# Mutating a minibinder against a bacterial S9 family peptidase

A tyrosine stands out on one strand of the target, a bacterial S9 family peptidase, offering its broad ring to a 94-residue minibinder. The starting binder lays its second helix against that ring and pairs its fourth strand with another target strand.

Target sequence: MNARWISILGLLGGIIGLNASGQETSAPFHPIALWESNASKGVLLVAPGEMLIIDSKGDKYGKVHAKEPVYGATISPDGKKLVYITATGLWLAKLESGANYLVSSGVCGFFHWNVDGLSFLFSVDERGKDAPSSVSSIKFFWADGDGKNLKQVYP

Starting binder: MREFLEALRRLARELGSEQLEDHLRWLERLEEAIEALRPFMRDVRYSFDEERNELTIVLTDRDGNEYEGTISFSERETDGERYILFRYDIRRRR

Modelled complex:
Amino acid sequence: MNARWISILGLLGGIIGLNASGQETSAPFHPIALWESNASKGVLLVAPGEMLIIDSKGDKYGKVHAKEPVYGATISPDGKKLVYITATGLWLAKLESGANYLVSSGVCGFFHWNVDGLSFLFSVDERGKDAPSSVSSIKFFWADGDGKNLKQVYP
Amino acid sequence: MREFLEALRRLARELGSEQLEDHLRWLERLEEAIEALRPFMRDVRYSFDEERNELTIVLTDRDGNEYEGTISFSERETDGERYILFRYDIRRRR
């Protein structure tokens, strides 16, 4: 952990109302850092729906707000796009333009950017959206790097 | 994968962490997605290194190519602030 991560975490504790002594209270906001190996940037989940994109030096590179709690998030290889998952589905945000839109509704479990960032693979279980059924409906899709032109690849 | 998720559930209860509970929900869904791939694979295996808090998932496709995914977590504390660091990796193993 470099010194700038330390500074960011300390600042967040003061901003989001954590006890100045660092003592844990009934306020359950413990930041989570998500970092893919060899990635130049990571994602820091700092509050419900609040994501900071940080580089290896701890510098803030961007911020994305989601309308609901974020389950997981992954920054694209070039650092310009963020995919995140909520109860509603899989979303894509573009840091430069501020675009932030739903790619697919449903329960998403798998996600992986292609190494060139021009496509990604993800899964969705549409059962949780429109059909409260015990029957699995998990599908895997390829999407282009903007989360469009989906192609079902499993089954 | 059960042992890995149980370790995280214990940590989430200890910390009272809403963000960790949300991430756990995603990890449970990831397991379901991996299991949905099993009919299309030659093999799917899980292993858990309790000392490193590291889950390894190995997928072998029908052509015999192996892909390895790892997920590890560690508790960190800086200036009295506690947080959880998750590290993810995916690579072709062969």
């Amino acid at each position: 952990m470099n010194a700038r991560w330390i500074s960011i975490l300390g600042l967040l504790g003061g901003i989001i109302g954590l006890n100045a002594s660092g003592q844990e209270t009934s306020a359950p906001f413990h930041p989570i850092a998500l970092w893919e190996s060899n990635a130049s940037k990571g994602v820091l989940l700092v509050a419900p729906g609040e994501m900071l994109i940080i580089d290896s030096k701890g510098d803030k590179y961007g911020k994305v707000h989601a309308k609901e709690p974020v389950y997981g998030a992954t920054i694209s290889p070039d650092g310009k796009k963020l995919v995140y998952i909520t109860a509603t589905g899989l979303w894509l945000a573009k840091l430069e333009s501020g675009a932030n839109y739903l790619v697919s509704s449903g329960v998403c479990g798998f996600f992986h950017w292609n190494v060139d960032g021009l496509s990604f693979l993800f899964s969705v279980d549409e059962r949780g959206k429109d059909a409260p059924s015990s029957v699995s409906s998990i599908k895997f899709f390829w999407a282009d790097g903007d989360g469009k032109n989906l192609k079902q690849v499993y089954p | 994968m059960r042992e890995f998720l149980e370790a995280l559930r214990r940590l989430a209860r200890e910390l009272g962490s809403e963000q960790l509970e949300d991430h756990l929900r995603w990890l449970e869904r990831l397991e379901e997605a991996i299991e949905a791939l099993r009919p299309f694979m030659r093999d799917v295996r899980y292993s858990f290194d309790e000392e490193r808090n590291e889950l390894t998932i190995v997928l072998t496709d029908r052509d015999g190519n192996e892909y390895e995914g790892t997920i590890s977590f560690s508790e960190r504390e800086t200036d009295g602030e506690r947080y959880i660091l998750f590290r993810y990796d995916i690579r072709r193993r062969r």

All structures and effects on binding here are computed predictions, not measurements. Each variant is built on and compared with the reference, the best design so far, initially the starting binder.

## L20E and G80L

Is this variant a weaker or stronger partner for the target? Much weaker, the prediction says. Binder Leu20 originally rests against target Ile32, and binder Gly80 grazes target Gly22. The variant cannot be placed reliably, so its contacts are unknown. A charge beside a hydrophobic residue could be responsible, as could the loss of a flexible loop glycine.

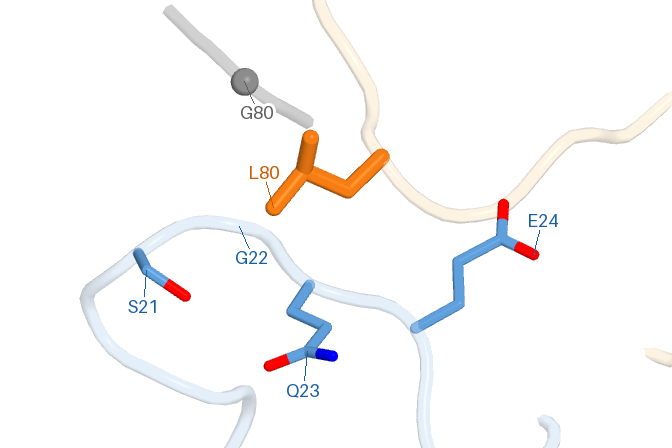
G80L near target Ser21, Gly22, Gln23 and Glu24, with the variant overlaid on the earlier pose, the old side chain gray, the new one orange and target residues blue. Each close-up shows one of several predicted models, with close polar atoms joined by dashes; a bond that most other predictions lack is treated as absent in the text.

## D22R and Y83W

Do D22R and Y83W impair binding? No, they are predicted to improve it. On the binder's helix, Asp22 touches only target Tyr71, whereas Arg22 also reaches Pro69 and Val70. On its fourth strand, Trp83 keeps target Pro31 and trades Met1 and Leu9 for Trp5, Ile8 and Ala33. Both larger side chains plausibly cover more nonpolar surface, though neither can be credited alone. This variant becomes the reference.

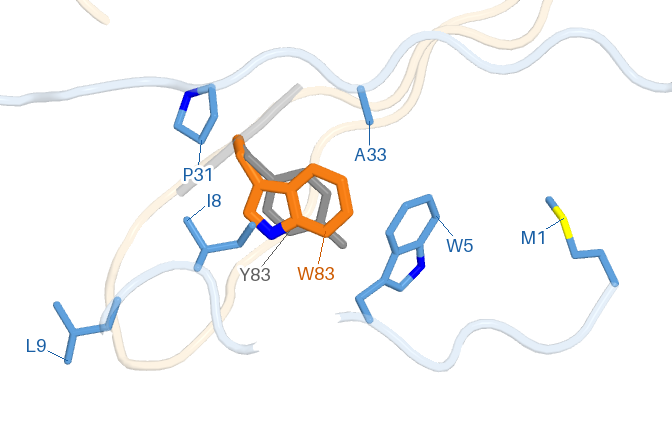
Y83W among target Met1, Trp5, Ile8, Leu9, Pro31 and Ala33.

## L30S

Is L30S a gain, a loss or neutral for binding? Neutral, as modelled. Binder Leu30 lies against target Gly109 and Phe110, while serine gives up Phe110 and hydrogen-bonds to the Gly109 backbone. The polar interaction may offset the lost packing. The reference keeps leucine.

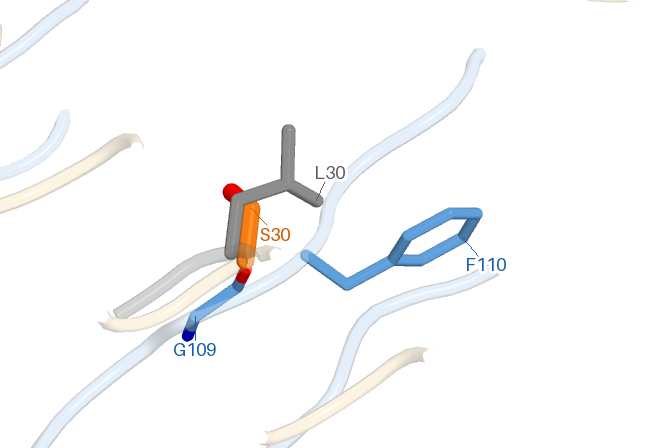
L30S beside target Gly109 and Phe110.

## F40V and R87P

Are F40V and R87P worth making? Probably not; binding is predicted to fall sharply. Binder Phe40 covers target Tyr154 and Pro155, but valine reaches only Tyr154. Binder position 87 just brushes target Trp5's fellow tryptophan, Trp35, before and after. Proline there could strain the middle of the pairing strand, although its effect cannot be separated from that of the lost ring.

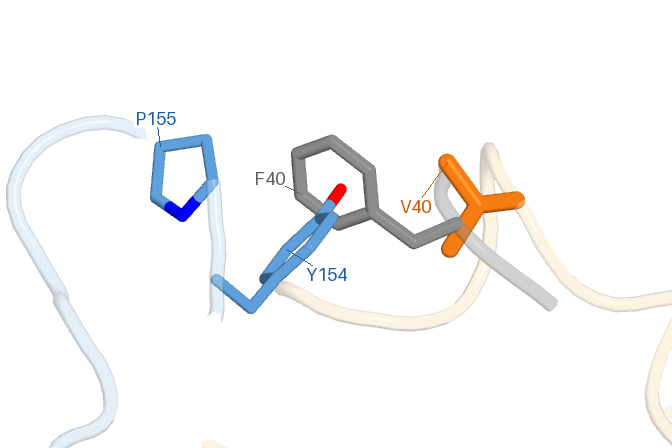
F40V beside target Tyr154 and Pro155.

## R22A and L37I

Do R22A and L37I cost anything? Yes, computed binding drops. Binder Ala22 keeps target Tyr71 but loses Pro69 and Val70, and nearby binder Arg25 leaves Tyr71. Binder Ile37 meets target Phe140 and Tyr154 just as leucine does. Thinner coverage of target Tyr71 may matter, or the beta-branched isoleucine may suit the helix less well.

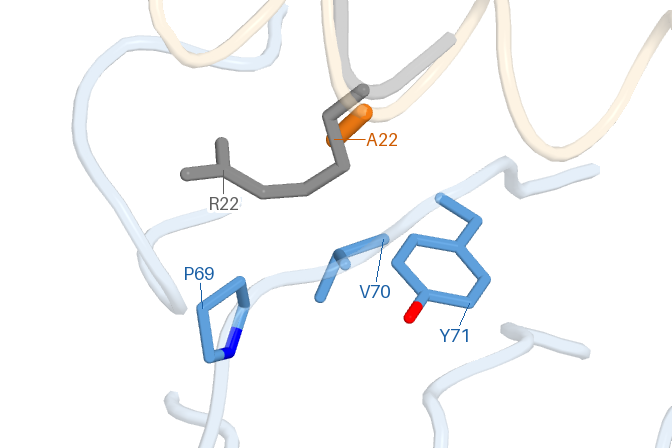
R22A near target Pro69, Val70 and Tyr71.

## R82P

Does R82P make a weaker or stronger partner? Neither, according to the prediction. In the reference, binder Arg82 only skims target Phe29, His30 and Pro31; proline settles against His30. This position precedes the main run of strand pairing, which may explain why proline is tolerated. The reference stands.

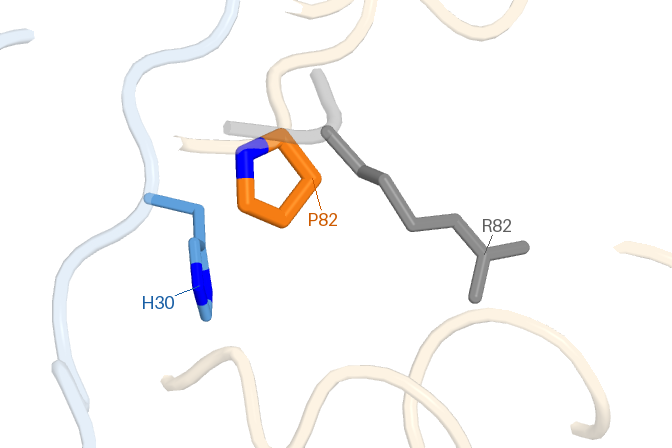
R82P beside target His30.

## W26Q

Does W26Q impair binding? No, modelled binding improves. Binder Trp26, in the second helix, contacts target Tyr71, Ile85 and Gly109 and hydrogen-bonds to the Cys108 backbone. Glutamine keeps all but the Gly109 contact. Meanwhile, binder Arg29 gains target Tyr71, and binder Ser17 bonds to the backbone of target His30. A slimmer, more flexible hydrogen-bond donor may let the helix seat better. W26Q joins D22R and Y83W in the reference.

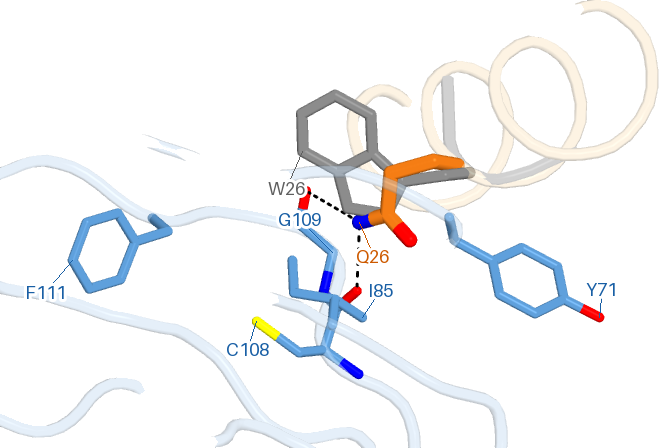
W26Q among target Tyr71, Ile85, Cys108, Gly109 and Phe111.

## T78W

Does T78W count as a gain, a loss or neutral? It is predicted to be neutral. Thr78, on the binder's third strand, touches target Met1 and Leu9, whereas tryptophan touches Trp5, Ile6 and Leu9. Binder Gln19 loses its hydrogen bond to the target Ala47 backbone, perhaps cancelling any benefit. Threonine stays.

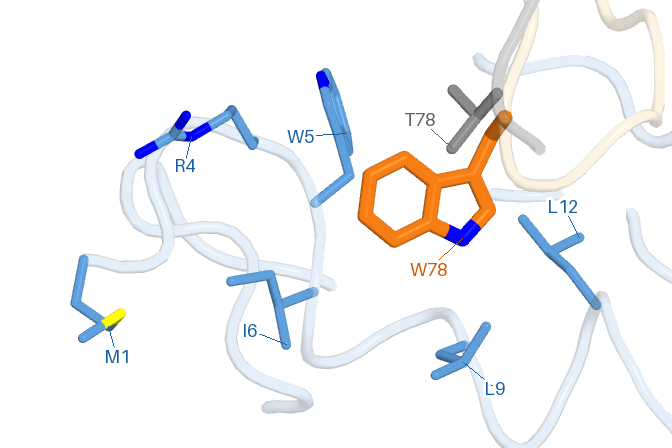
T78W near target Met1, Trp5, Ile6 and Leu9.

## R22Y and T78F

Is it worth combining R22Y and T78F? Probably not; a large loss of binding is expected. Binder Tyr22 keeps target Tyr71 but exchanges Pro69 for Asn19. Binder Phe78 leaves target Met1 and Leu9 without finding a lasting partner. The binder shifts, losing hydrogen bonds to the backbones of target His30 and Ala47. Since tryptophan is tolerated at binder position 78, bulk there seems an insufficient explanation.

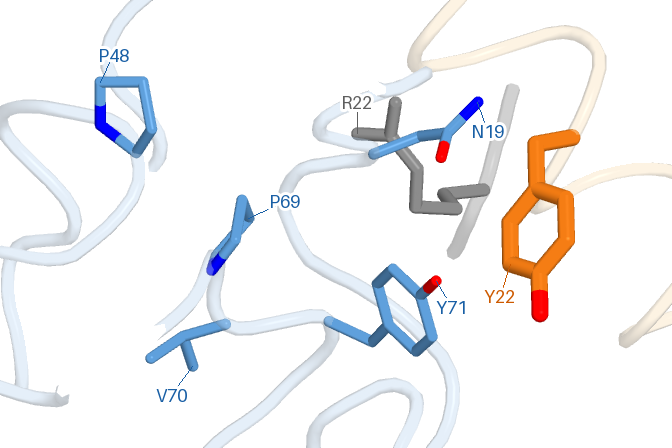
R22Y among target Asn19, Pro48, Pro69, Val70 and Tyr71.

## L37F and T78I

Do L37F and T78I cost any binding? Yes, a great deal in the prediction. Binder Phe37 retains target Phe140 and Tyr154, while binder Ile78 keeps target Leu9 and loses Met1. Binder Leu30 and Ala33 both come away from target Gly109, suggesting that the larger ring props up the helix, though neither mutation is tested alone.

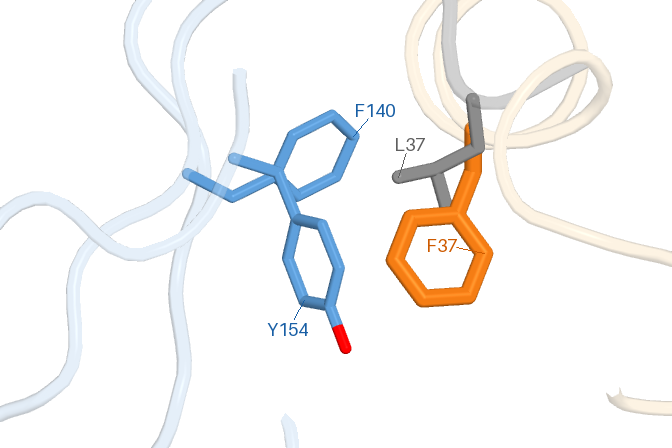
L37F beside target Phe140 and Tyr154.

## R22N and I84V

Is the binder a weaker or stronger partner with R22N and I84V? Apparently neither, as computed. Binder Asn22 keeps target Tyr71 and loses Pro69. Binder Val84 loses target Ile32 but preserves the backbone hydrogen bonds to Pro31 and Ala33. Binder Leu20 now touches target Ile32, possibly compensating. Neither mutation is retained.

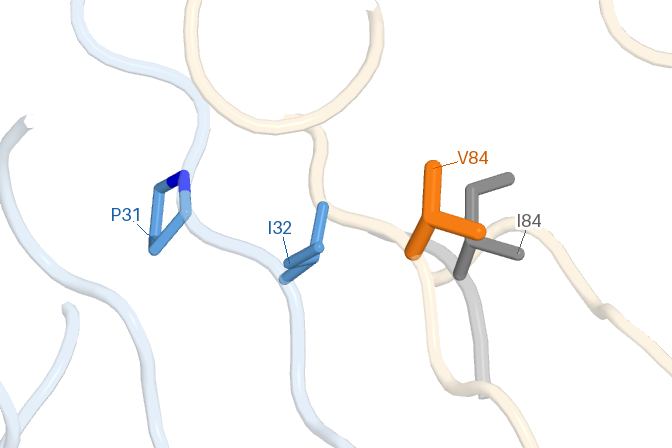
I84V beside target Pro31 and Ile32.

## E32Q and I90V

Do E32Q and I90V impair binding? No; predicted binding is left intact. Binder Glu32 sits near the similarly negative target Asp125, and glutamine removes that pairing while only brushing target Val135 and Ile138. Binder Val90 touches target His112, as isoleucine does. The repulsion may simply be mild, and the reference is unchanged.

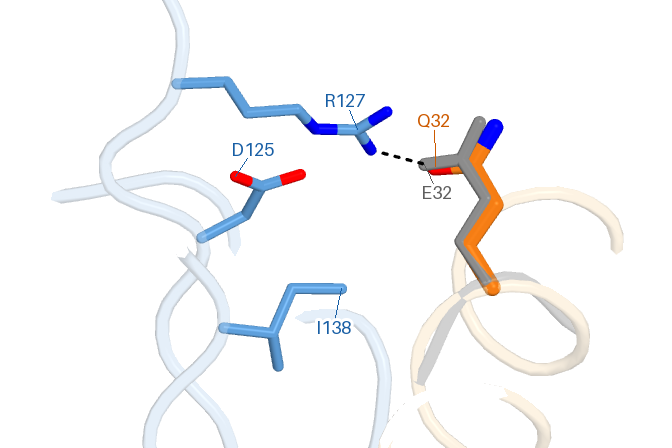
E32Q near target Asp125, Arg127 and Ile138.

## A36I and R76I

Which label fits A36I with R76I: gain, loss or neutral? Loss, and a large one by prediction. Binder position 36 meets target Ile138 either way, while binder position 76 goes from grazing target Trp5 to lying against Trp5 and Leu9. Binder Leu30 and Ala33 lose their packing against target Gly109, though Leu30 gains a backbone hydrogen bond there. Extra bulk at position 36 may disturb the helix's close fit, but the mutations are not separated.

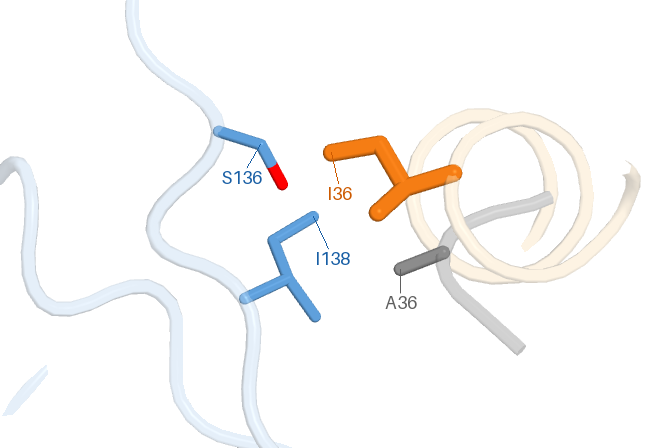
A36I beside target Ser136 and Ile138.

## I84Y and F86R

Would I84Y and F86R be worthwhile? Probably not; binding is predicted to fall steeply. Binder Tyr84 still touches target Ile32 and bonds to Ala33, but loses the backbone bond to Pro31. Binder Arg86 keeps its strand pairing and its contact with target Leu34, but loses Ile32, and the binder shifts. Charge may be unwelcome on this hydrophobic patch, or the tyrosine may crowd it.

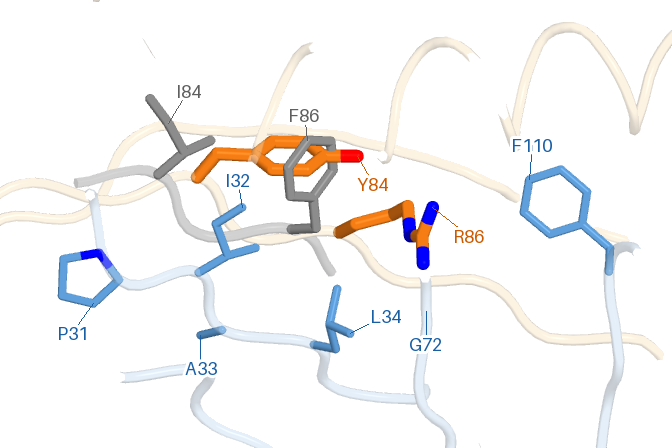
I84Y and F86R among target Pro31, Ile32, Ala33, Leu34, Gly72 and Phe110.

## E81L

Does E81L cost anything? No, modelled binding holds. Binder Glu81 makes only glancing contact with target Leu12, Phe29 and His30, while leucine rests on Pro31. This added contact may be too peripheral to matter, and the mutation is not carried forward.

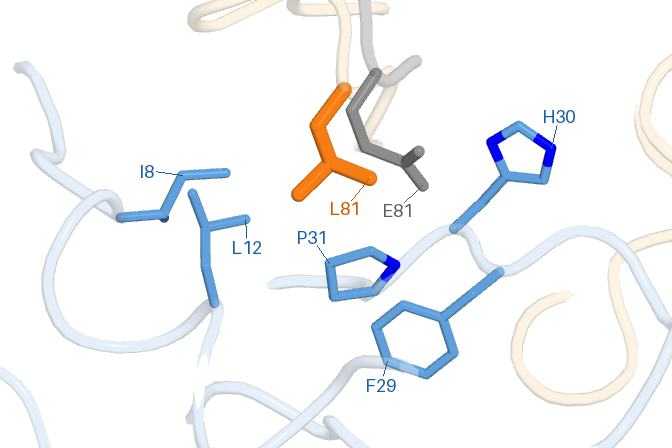
E81L near target Ile8, Leu12, Phe29, His30 and Pro31.

## R25K and D89L

Do R25K and D89L give a weaker or stronger partner? Neither, the prediction suggests. Binder Lys25 preserves arginine's positive charge and its contact with target Tyr71. Binder Leu89 touches target Ser37, as aspartate does. The unchanged partners fit the unchanged outcome, and the reference stays.

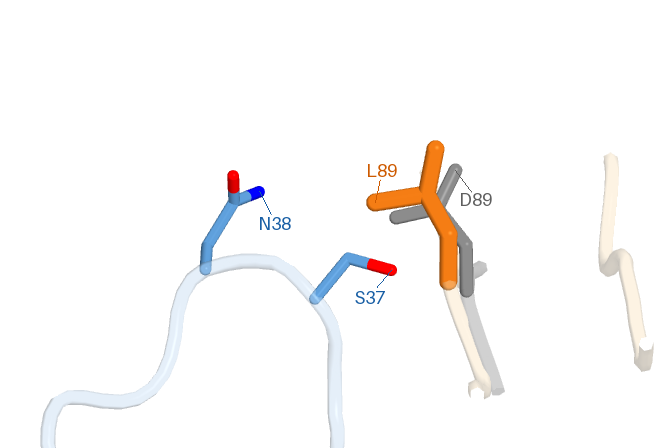
D89L beside target Ser37 and Asn38.

## Q19W and I90N

Do Q19W and I90N impair binding? Yes, predicted binding is severely impaired. Binder Gln19 contacts target Phe29, Ile32 and Ala47, bonding to the Ala47 backbone. Tryptophan keeps the first two but bonds to target Asn19 instead. Binder position 90 moves from target His112 to Leu9 as the whole binder docks differently. Either mutation could drive that rearrangement.

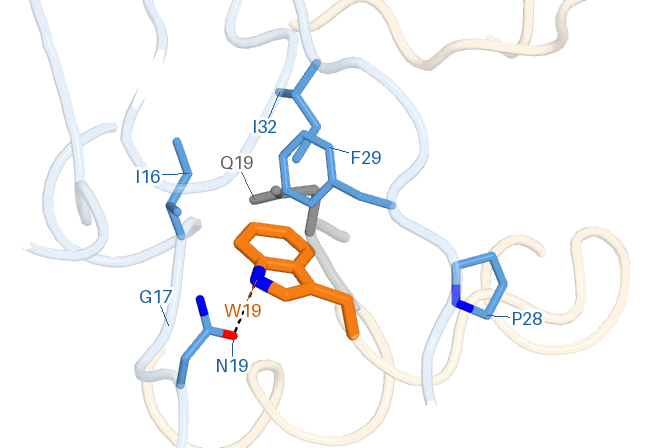
Q19W near target Asn19, Pro28, Phe29 and Ile32, with the old binder overlaid on the new pose.

## What the target wants

The best design carries D22R, W26Q and Y83W. Its interface is modelled with confidence, and it is predicted to bind better than the starting binder.

Final binder: MREFLEALRRLARELGSEQLERHLRQLERLEEAIEALRPFMRDVRYSFDEERNELTIVLTDRDGNEYEGTISFSERETDGERWILFRYDIRRRR

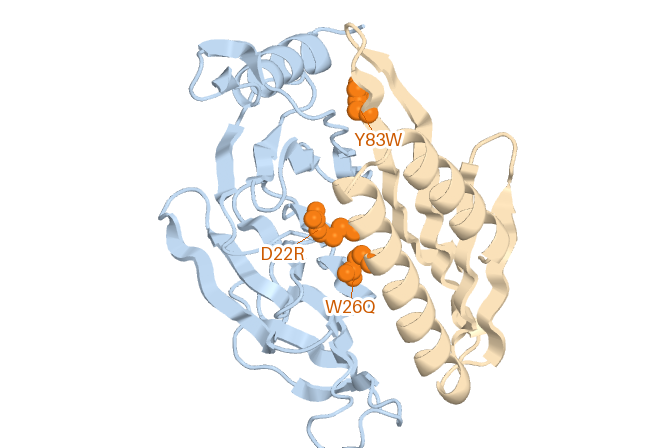
The final complex, with the target pale blue, the binder pale orange and the side chains from D22R, W26Q and Y83W as orange spheres.

The predictions favor a binder that combines a paired strand with a closely seated helix. On the strand, binder Ile84, Phe86 and Tyr88 form backbone hydrogen bonds along target Pro31 to Ser37. A branched hydrophobic residue suits binder position 84, and phenylalanine at 86 covers target Ile32 and Leu34. Binder Trp83, favored together with Arg22, reaches target Trp5 and Pro31.

On the helix, binder positions 22, 23, 25, 26 and 29 surround target Tyr71. The clearest single preference is glutamine over tryptophan at binder position 26, preserving the bond to the target Cys108 backbone with less bulk. Farther along, the favored binder keeps small Ala33 and Ala36 against target Gly109 and Ile138, and hydrophobic Leu37 and Phe40 around target Tyr154. The substitutions tried at binder positions 25, 30, 32, 81, 82 and 89 leave predicted binding about the same.

Every predicted loss comes from a pair of mutations, so the cautions are inferences. In the binder, they argue against charge at 20 or 86, proline at 87, a smaller residue at 40, and added bulk at 19, 36, 37 or 84, along with alanine or tyrosine at 22 and isoleucine at 37.